# Fitting a minibinder to an excisionase

A protein surface that mixes greasy side chains with charged ones poses an awkward chemical problem. A binder has to cover the hydrophobic patches without cutting nearby charges off from water, unless it can offer them a partner. This site on an excisionase from Pseudomonadota is such a surface, spread across helices and loops.

All structures and binding outcomes here are computed predictions, not laboratory measurements.

Target sequence: MGNASQWVLIKRFAEITGYSENAVRHKIKGGVWIEGRVWRKAPDGRIFVNLGEFERWVESDALIKAF

Starting minibinder, 94 residues: SSLKEQILRILKRIRDEVDRRAEEEGVSPEEYEKNPKAYIYYTALDMLGSFVPNLLDGNADEVLRRMRDFFEEKEELRHLLPLVERVKDLYMRL

Co-folded model of the target and the binder:
Amino acid sequence: MGNASQWVLIKRFAEITGYSENAVRHKIKGGVWIEGRVWRKAPDGRIFVNLGEFERWVESDALIKAF
Amino acid sequence: SSLKEQILRILKRIRDEVDRRAEEEGVSPEEYEKNPKAYIYYTALDMLGSFVPNLLDGNADEVLRRMRDFFEEKEELRHLLPLVERVKDLYMRL
């Protein structure tokens, strides 16, 4: 067992959240998530996703609904 | 009310209309990759969601630009573009 990281590879992110990897790549390519905030390319070329920023995105609908 | 609250109320209007259209068209988020209208409506909702945390952080320029362009490009969303322009106008006053 390990502690969850703020930044995880797409494969790990998909495992944690239940999204397919392809769905995650679609959101990245479609510009839904801001580069540098929700996702980032590491110096080794791999794409990481920020779990904390993802959670803020998930929670946004409740905030919008409150208005 | 504050400018941010006025923006959020407009986002709710946009959100509610997109939801209504998706329900009316019988599309669901599970169809996202295979149904062009599901892609359009659920990408729009995803963008509204992305706008909120960036608005709260005071740095939503890029999301706003992407959202405006998407609503202008997609015929299914174009009737909502005036509301997105109101969001832009209010955002520029922050």
């Amino acid at each position: 067992m390990g502690n969850a990281s703020q930044w995880v590879l797409i494969k790990r992110f998909a495992e944690i959240t239940g999204y397919s990897e392809n769905a995650v790549r679609h959101k990245i390519k479609g510009g839904v998530w801001i580069e540098g905030r929700v996702w980032r390319k590491a110096p080794d070329g791999r794409i990481f996703v920020n779990l904390g920023e993802f959670e803020r995105w998930v929670e946004s609908d409740a905030l919008i609904k409150a208005f | 009310s504050s400018l941010k609250e006025q923006i959020l109320r407009i986002l709710k209007r946009i959100r509610d209309e997109v939801d209504r259209r998706a329900e009316e068209e019988g599309v669901s988020p599970e169809e996202y990759e295979k149904n062009p209208k599901a892609y359009i409506y659920y990408t729009a909702l995803d963008m509204l969601g992305s706008f909120v945390p960036n608005l709260l952080d005071g740095n939503a320029d890029e999301v706003l630009r992407r959202m405006r362009d998407f609503f202008e490009e997609k015929e299914e969303l174009r009737h909502l573009l005036p509301l997105v322009e109101r969001v832009k106008d209010l955002y520029m006053r922050l």

The binder's first helix lies against the target's C-terminal end, from D61 to F67. Its second helix meets target V32, R56, W57 and S60, and its third rests on the target loop carrying G31 and I34.

Each mutant makes one replacement in the current lead, the best design so far, and is compared with it. Replacements are always in the binder.

## The second and third helices

Problem: What does N54W, a tryptophan in place of an asparagine in the second helix, do?

Solution: Predicted affinity is much lower. The asparagine lies against target R37 and hydrogen-bonds to it, whereas the mutant cannot be placed reliably on the target. The large ring may simply not fit. The starting design remains the current lead.

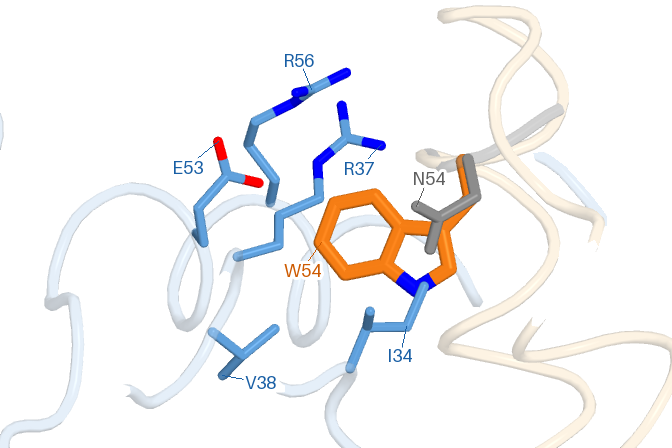
N54W with target I34, R37, V38, E53 and R56; in close-ups the old side chain is gray, the new one orange and target residues blue. These views use one predicted model apiece and draw its polar contacts as dashes; the description keeps to bonds found in a majority of the models.

Problem: How does L48F, which turns a leucine in the same helix aromatic, fare?

Solution: This mutant is a far poorer predicted binder and is dropped. Leucine only grazes target I64, and with phenylalanine no dependable bound arrangement emerges. A rigid ring might disturb the local packing, though there are no new contacts to confirm that.

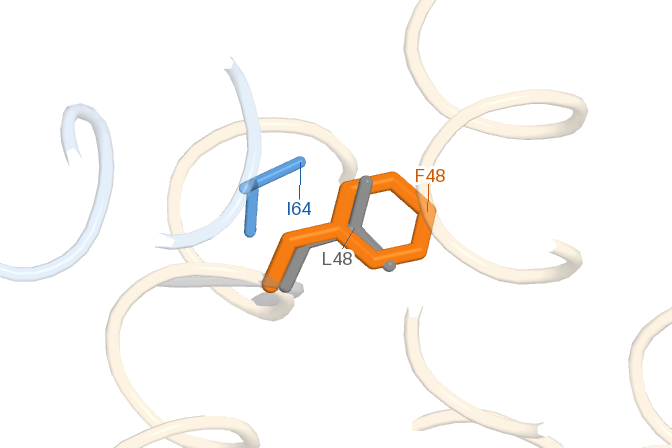
L48F beside target I64.

Problem: What happens with N54A, which cuts the asparagine back to a methyl group?

Solution: Predicted affinity is higher, and N54A joins the current lead. Alanine gives up the hydrogen bond and hardly reaches target R37, but binder M47 now packs against target V32, and binder R66 against target I34. A small, helix-favoring residue probably lets its neighbors settle more closely, which would also fit the tryptophan result.

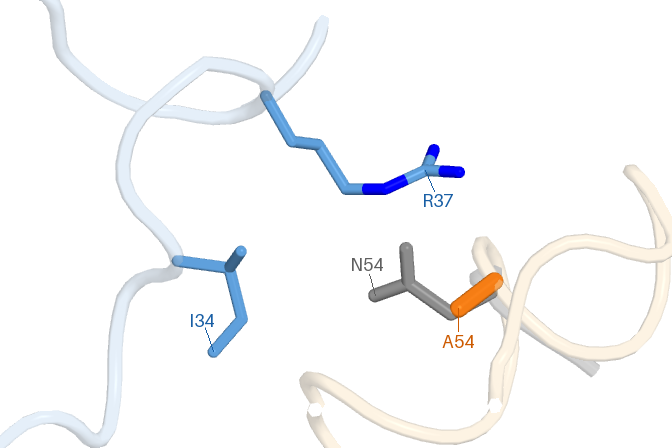
N54A with target I34 and R37.

Problem: Does T43V, exchanging a hydroxyl for a methyl in the second helix, matter?

Solution: It lowers predicted affinity, so threonine stays. Both side chains just brush target V32, but the mutant loses the packing that binder M47 and R66 have just gained. The cost seems to be indirect.

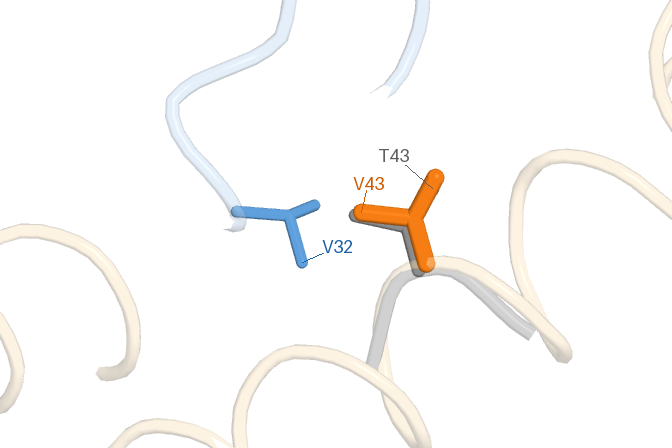
T43V beside target V32.

Problem: What comes of V63I, which adds one carbon in the third helix?

Solution: The mutant is a better predicted binder and becomes the current lead. Isoleucine rests on target I34, as valine does. Elsewhere, binder D46 gains packing with target K27, while binder R66 loses it with target I34. The longer side chain plausibly fits this hydrophobic spot more snugly.

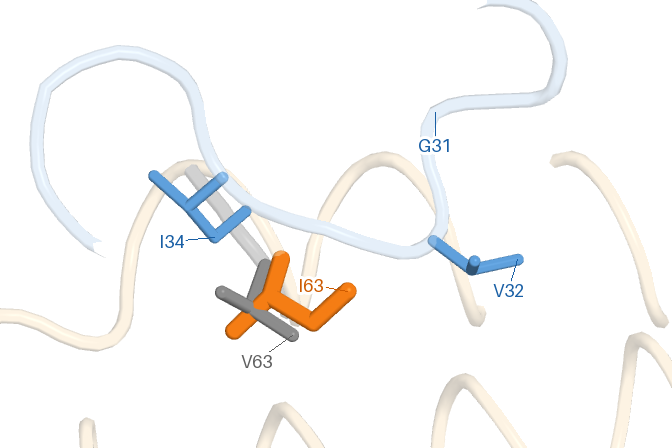
V63I with target G31, V32 and I34.

Problem: How does the second helix respond to P53V, from proline to valine?

Solution: Predicted affinity is much higher, and the replacement is carried forward. Either residue packs against target R56, so the contact changes lie elsewhere. Binder Y32 picks up target K27, and binder E33 trades target H26 for packing on A23 and a hydrogen bond to S20. Binder D46 loses its recent packing with target K27. Proline lacks the backbone NH that helices use for hydrogen bonding, so valine may regularize the helix and reseat the binder.

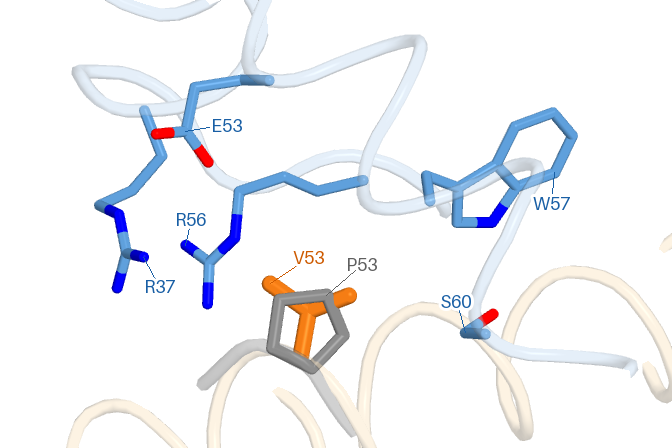
P53V with target R37, E53, R56, W57 and S60.

## Along the target's C-terminal end

Problem: What is the effect of L8M, a longer, more flexible side chain in the first helix?

Solution: Predicted affinity is essentially unchanged, and leucine stays. Leucine contacts target F67, while methionine also reaches target L63 and I64, and binder Y32 adds target H26. The cost of ordering a flexible chain may offset the wider contact.

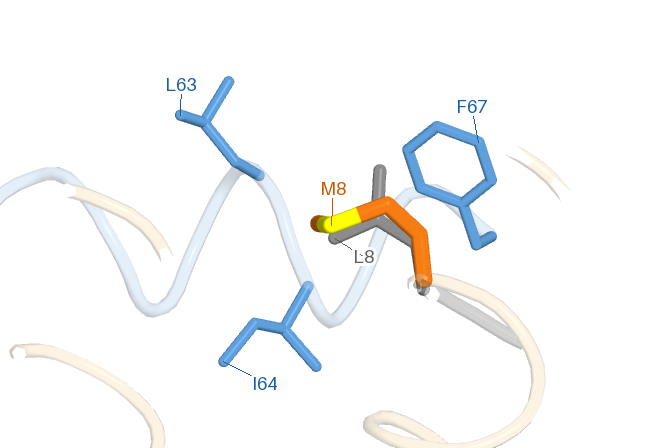
L8M with target L63, I64 and F67.

Problem: What if L11K puts a positive charge in the first helix?

Solution: The result is a poorer predicted binder, which is set aside. Leucine's faint contact with target I64 gives way to a salt bridge with target D61, and the binder shifts. Target F67 loses binder E5, L8 and R9 and instead meets binder K4 and L56, the latter also touching target L63. The new charge pair apparently does not repay that rearrangement.

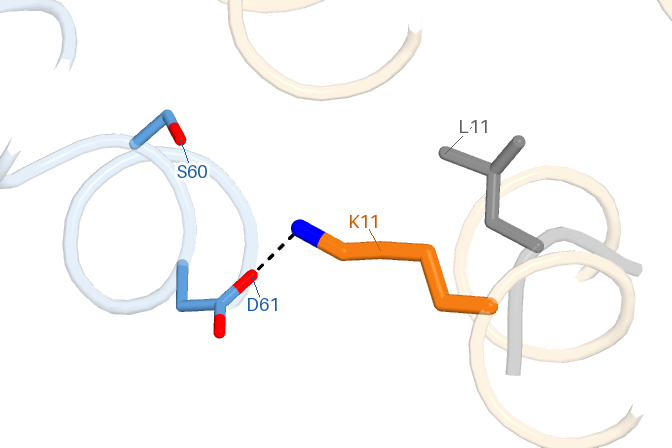
L11K with target S60 and D61, the old binder superimposed on the new pose.

Problem: How does L48Y, a ring with a hydroxyl in the second helix, compare?

Solution: Predicted affinity is far lower, so leucine is retained. Where leucine skims target I64, tyrosine packs against target D61 and I64 and hydrogen-bonds to the former. Despite some added packing elsewhere, binder E5 and R9 let go of target F67, and binder K12 of target K65. Together with L48F, this suggests that an aromatic ring here pushes the interface out of alignment.

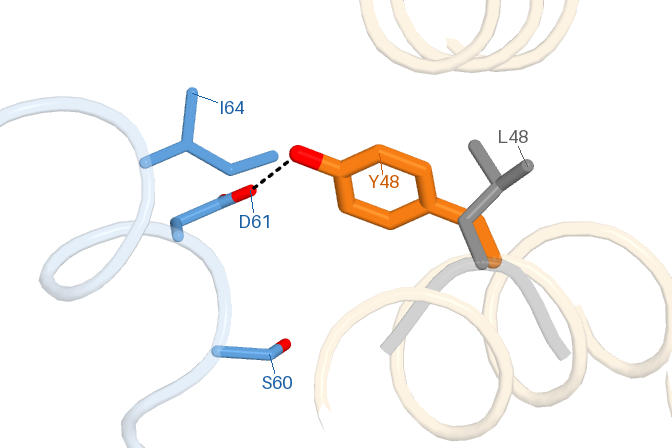
L48Y with target S60, D61 and I64.

Problem: What does L11V, a shorter hydrophobic residue in the first helix, change?

Solution: Predicted affinity holds level, and the current lead stands. Valine sits more firmly against target I64 than leucine does, and binder K12 joins it there. However, the backbone hydrogen bond between binder G49 and target S60 disappears, so gains and losses may cancel.

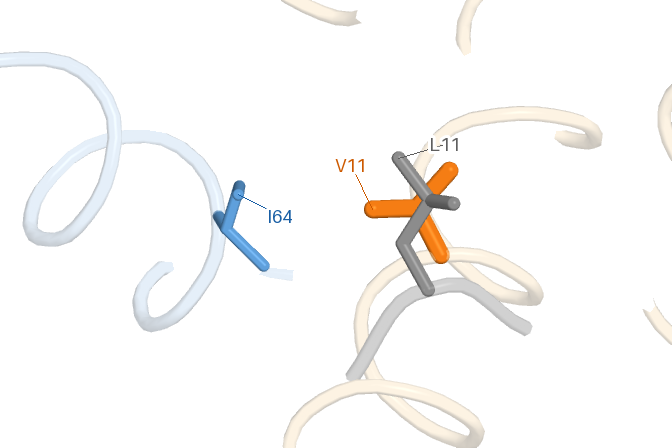
L11V beside target I64.

## Around target K27 and V32

Problem: What follows from Y32E, which swaps a ring for an acid in a binder loop?

Solution: The mutant is a comparable predicted binder and is not adopted. A salt bridge replaces tyrosine's packing against target K27. Binder E33 and Y39 gain contact with target H26, while binder E33 loses target S20 and A23. Lysine offers both a hydrocarbon stem and a charged tip, and either seems a workable handle here.

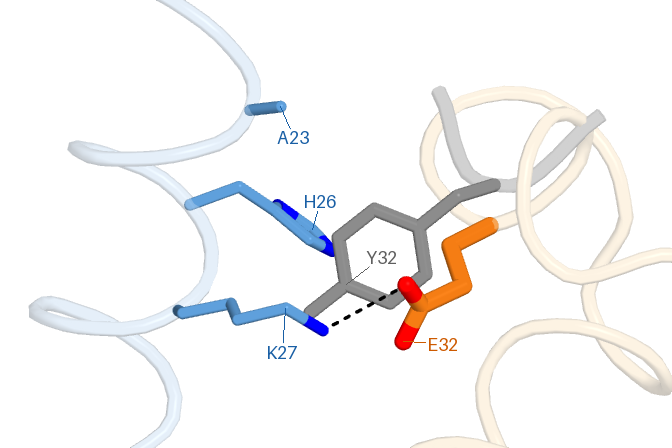
Y32E with target A23, H26 and K27.

Problem: How does M47F, from methionine to an aromatic ring in the second helix, turn out?

Solution: Predicted affinity is higher, making this mutant the current lead. Methionine packs against target V32, whereas phenylalanine covers target G31 as well. Binder Y32 also spreads onto target A23 and H26. Glycine has no side chain, so its exposed backbone probably makes a good resting place for a flat ring.

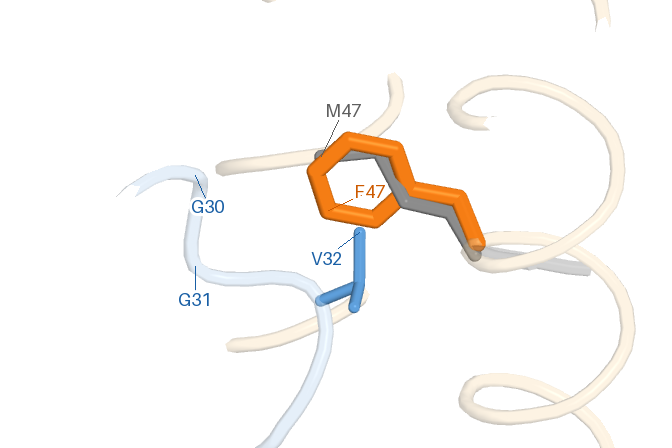
M47F with target G30, G31 and V32.

## The first helix and the charged side chains

Problem: What happens when L11A trims the first helix's leucine to a methyl group?

Solution: There is no real change in predicted affinity, and leucine is kept. Alanine packs against target I64, which leucine scarcely touches, and binder I63 gains target V32. Position 11 appears to accept nonpolar residues of several sizes more readily than it accepts lysine.

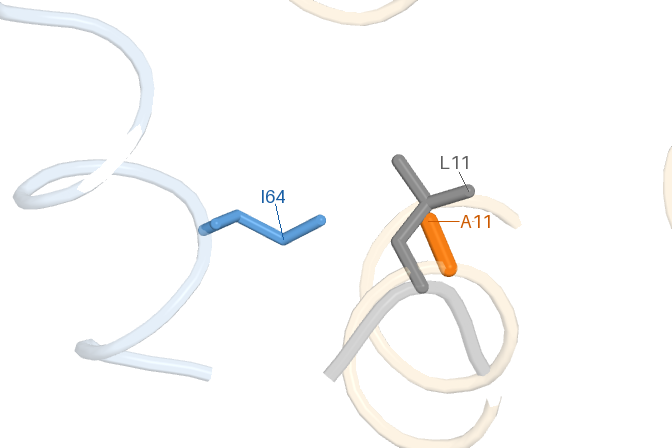
L11A beside target I64.

Problem: Does K12F, replacing a charge with a ring in the first helix, make a difference?

Solution: It gives a poorer predicted binder and is discarded. Lysine lies along target K65 and F67, but phenylalanine contacts target I64 instead. Binder L8, L55 and L56 gain packing nearby, while binder E5 and R9 lose target F67 and binder R15 loses target I64. As with L11K and L48Y, a disturbed hold on target F67 may be responsible.

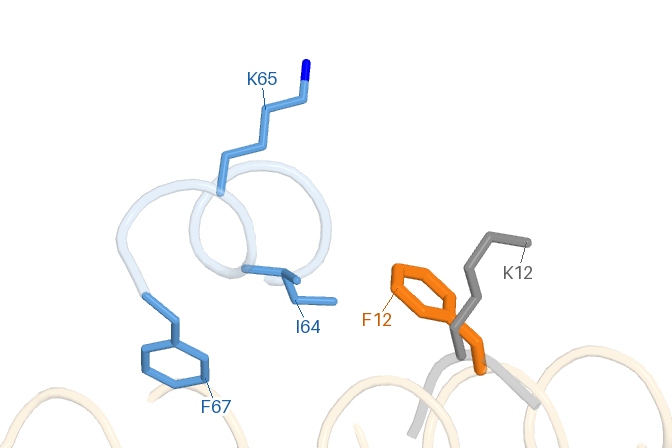
K12F with target I64, K65 and F67.

Problem: What does E33A, removing an acid from the binder loop, do?

Solution: Predicted affinity stays about the same, so the current lead is unchanged. Glutamate hydrogen-bonds to target S20 and N22 and packs against target N22 and A23, whereas alanine touches target H26. Those hydrogen bonds may be worth little more than the ones water can supply.

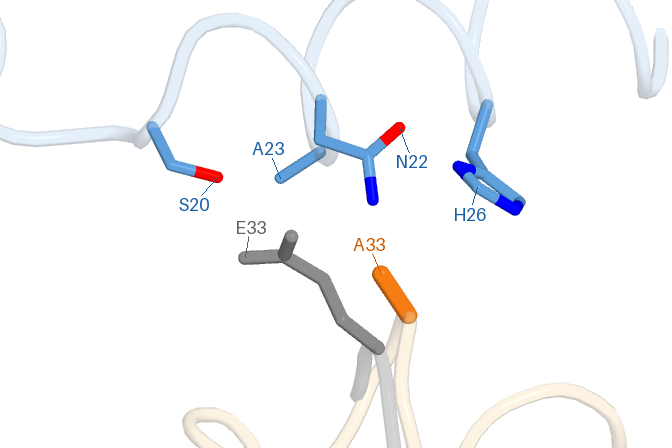
E33A with target S20, N22, A23 and H26.

Problem: How does R15S, a small polar residue in place of arginine in the first helix, fare?

Solution: The two designs are similar predicted binders, and arginine stays. It forms a salt bridge with target D61 and packs against target I64 and K65, both of which serine barely reaches. Arginine also sits near the positive charge of target K65, so relief from repulsion may balance the lost attraction.

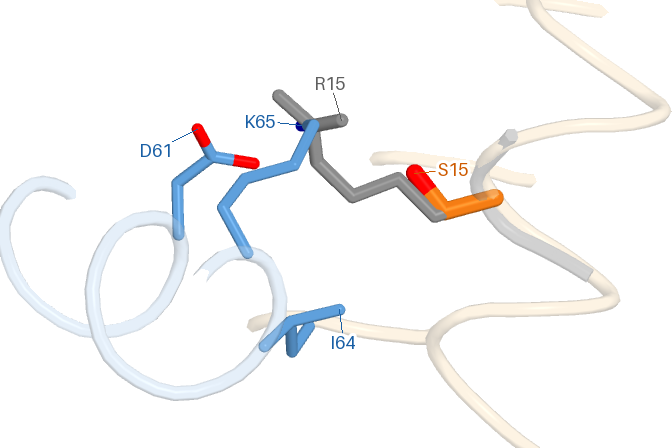
R15S with target D61, I64 and K65.

Problem: What comes of D57L, from acidic to hydrophobic in the second helix?

Solution: Predicted affinity hardly moves, and the replacement is left out. Aspartate pairs with target R37 and R56 but lies close to negatively charged target E53. Leucine simply packs against target R37. Removing attraction and repulsion together may again be an even trade.

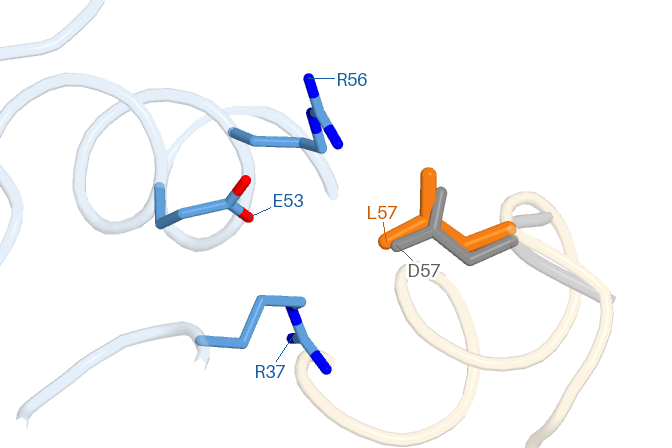
D57L with target R37, E53 and R56.

Problem: What is the effect of R9W, a large aromatic residue in the first helix?

Solution: Predicted affinity is much the same, and arginine is retained. Arginine rests on target F67, while tryptophan makes only glancing contact with it. This side chain's packing seems to contribute little on its own.

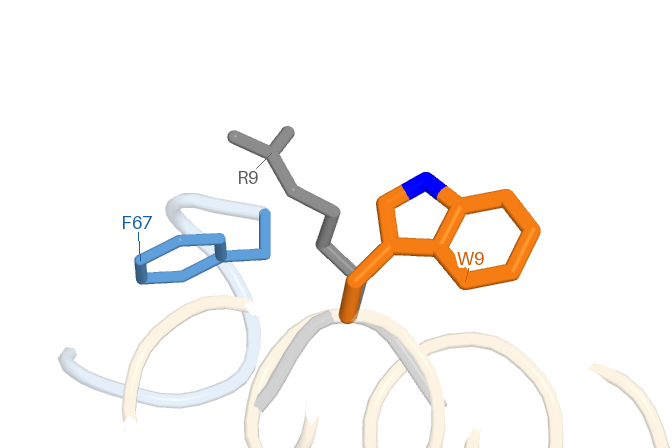
R9W beside target F67.

## The whole interface

The best design carries M47F+P53V+N54A+V63I. Its predicted affinity is much higher than that of the starting design, and its interface is modelled with confidence.

Final sequence: SSLKEQILRILKRIRDEVDRRAEEEGVSPEEYEKNPKAYIYYTALDFLGSFVVALLDGNADEILRRMRDFFEEKEELRHLLPLVERVKDLYMRL

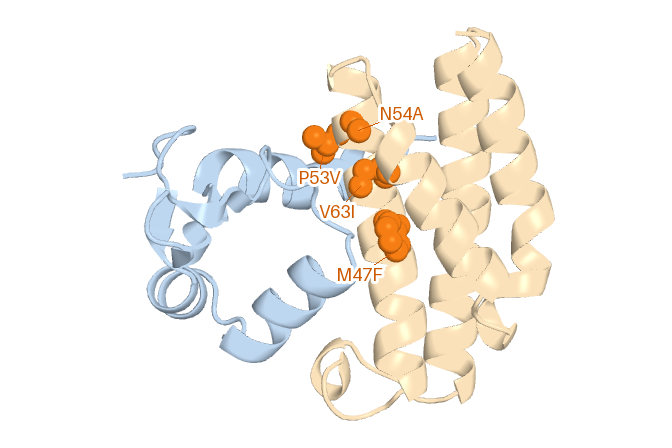
The final complex, with the target pale blue, the binder pale orange and the side chains that differ from the start as orange spheres.

What does this target want from a binder? In the model, the second helix carries much of the interface. Binder D46 pairs with target K27, binder G49 and S50 hydrogen-bond to target S60 and the V32 backbone respectively, and binder V52 covers target L63 and I64. None of these is varied, so their importance is inferred from contacts alone.

Around them, the predictions favor nonpolar side chains sized to their spots: a flat ring at binder position 47 over target G31 and V32, valine rather than proline at 53, a small residue at 54 beside target R37, and isoleucine at 63 against target I34. They also favor keeping binder T43, L48 and K12, with a nonpolar residue at 11 and the first helix seated on target F67. Binder positions 8, 9, 15, 32, 33 and 57 each tolerate the one replacement tried.

The predictions weigh most heavily against aromatic rings at binder position 48 and tryptophan at 54, and also against lysine at 11, phenylalanine at 12 and valine at 43. On this surface they appear to reward a well-seated fit more than an added salt bridge or hydrogen bond.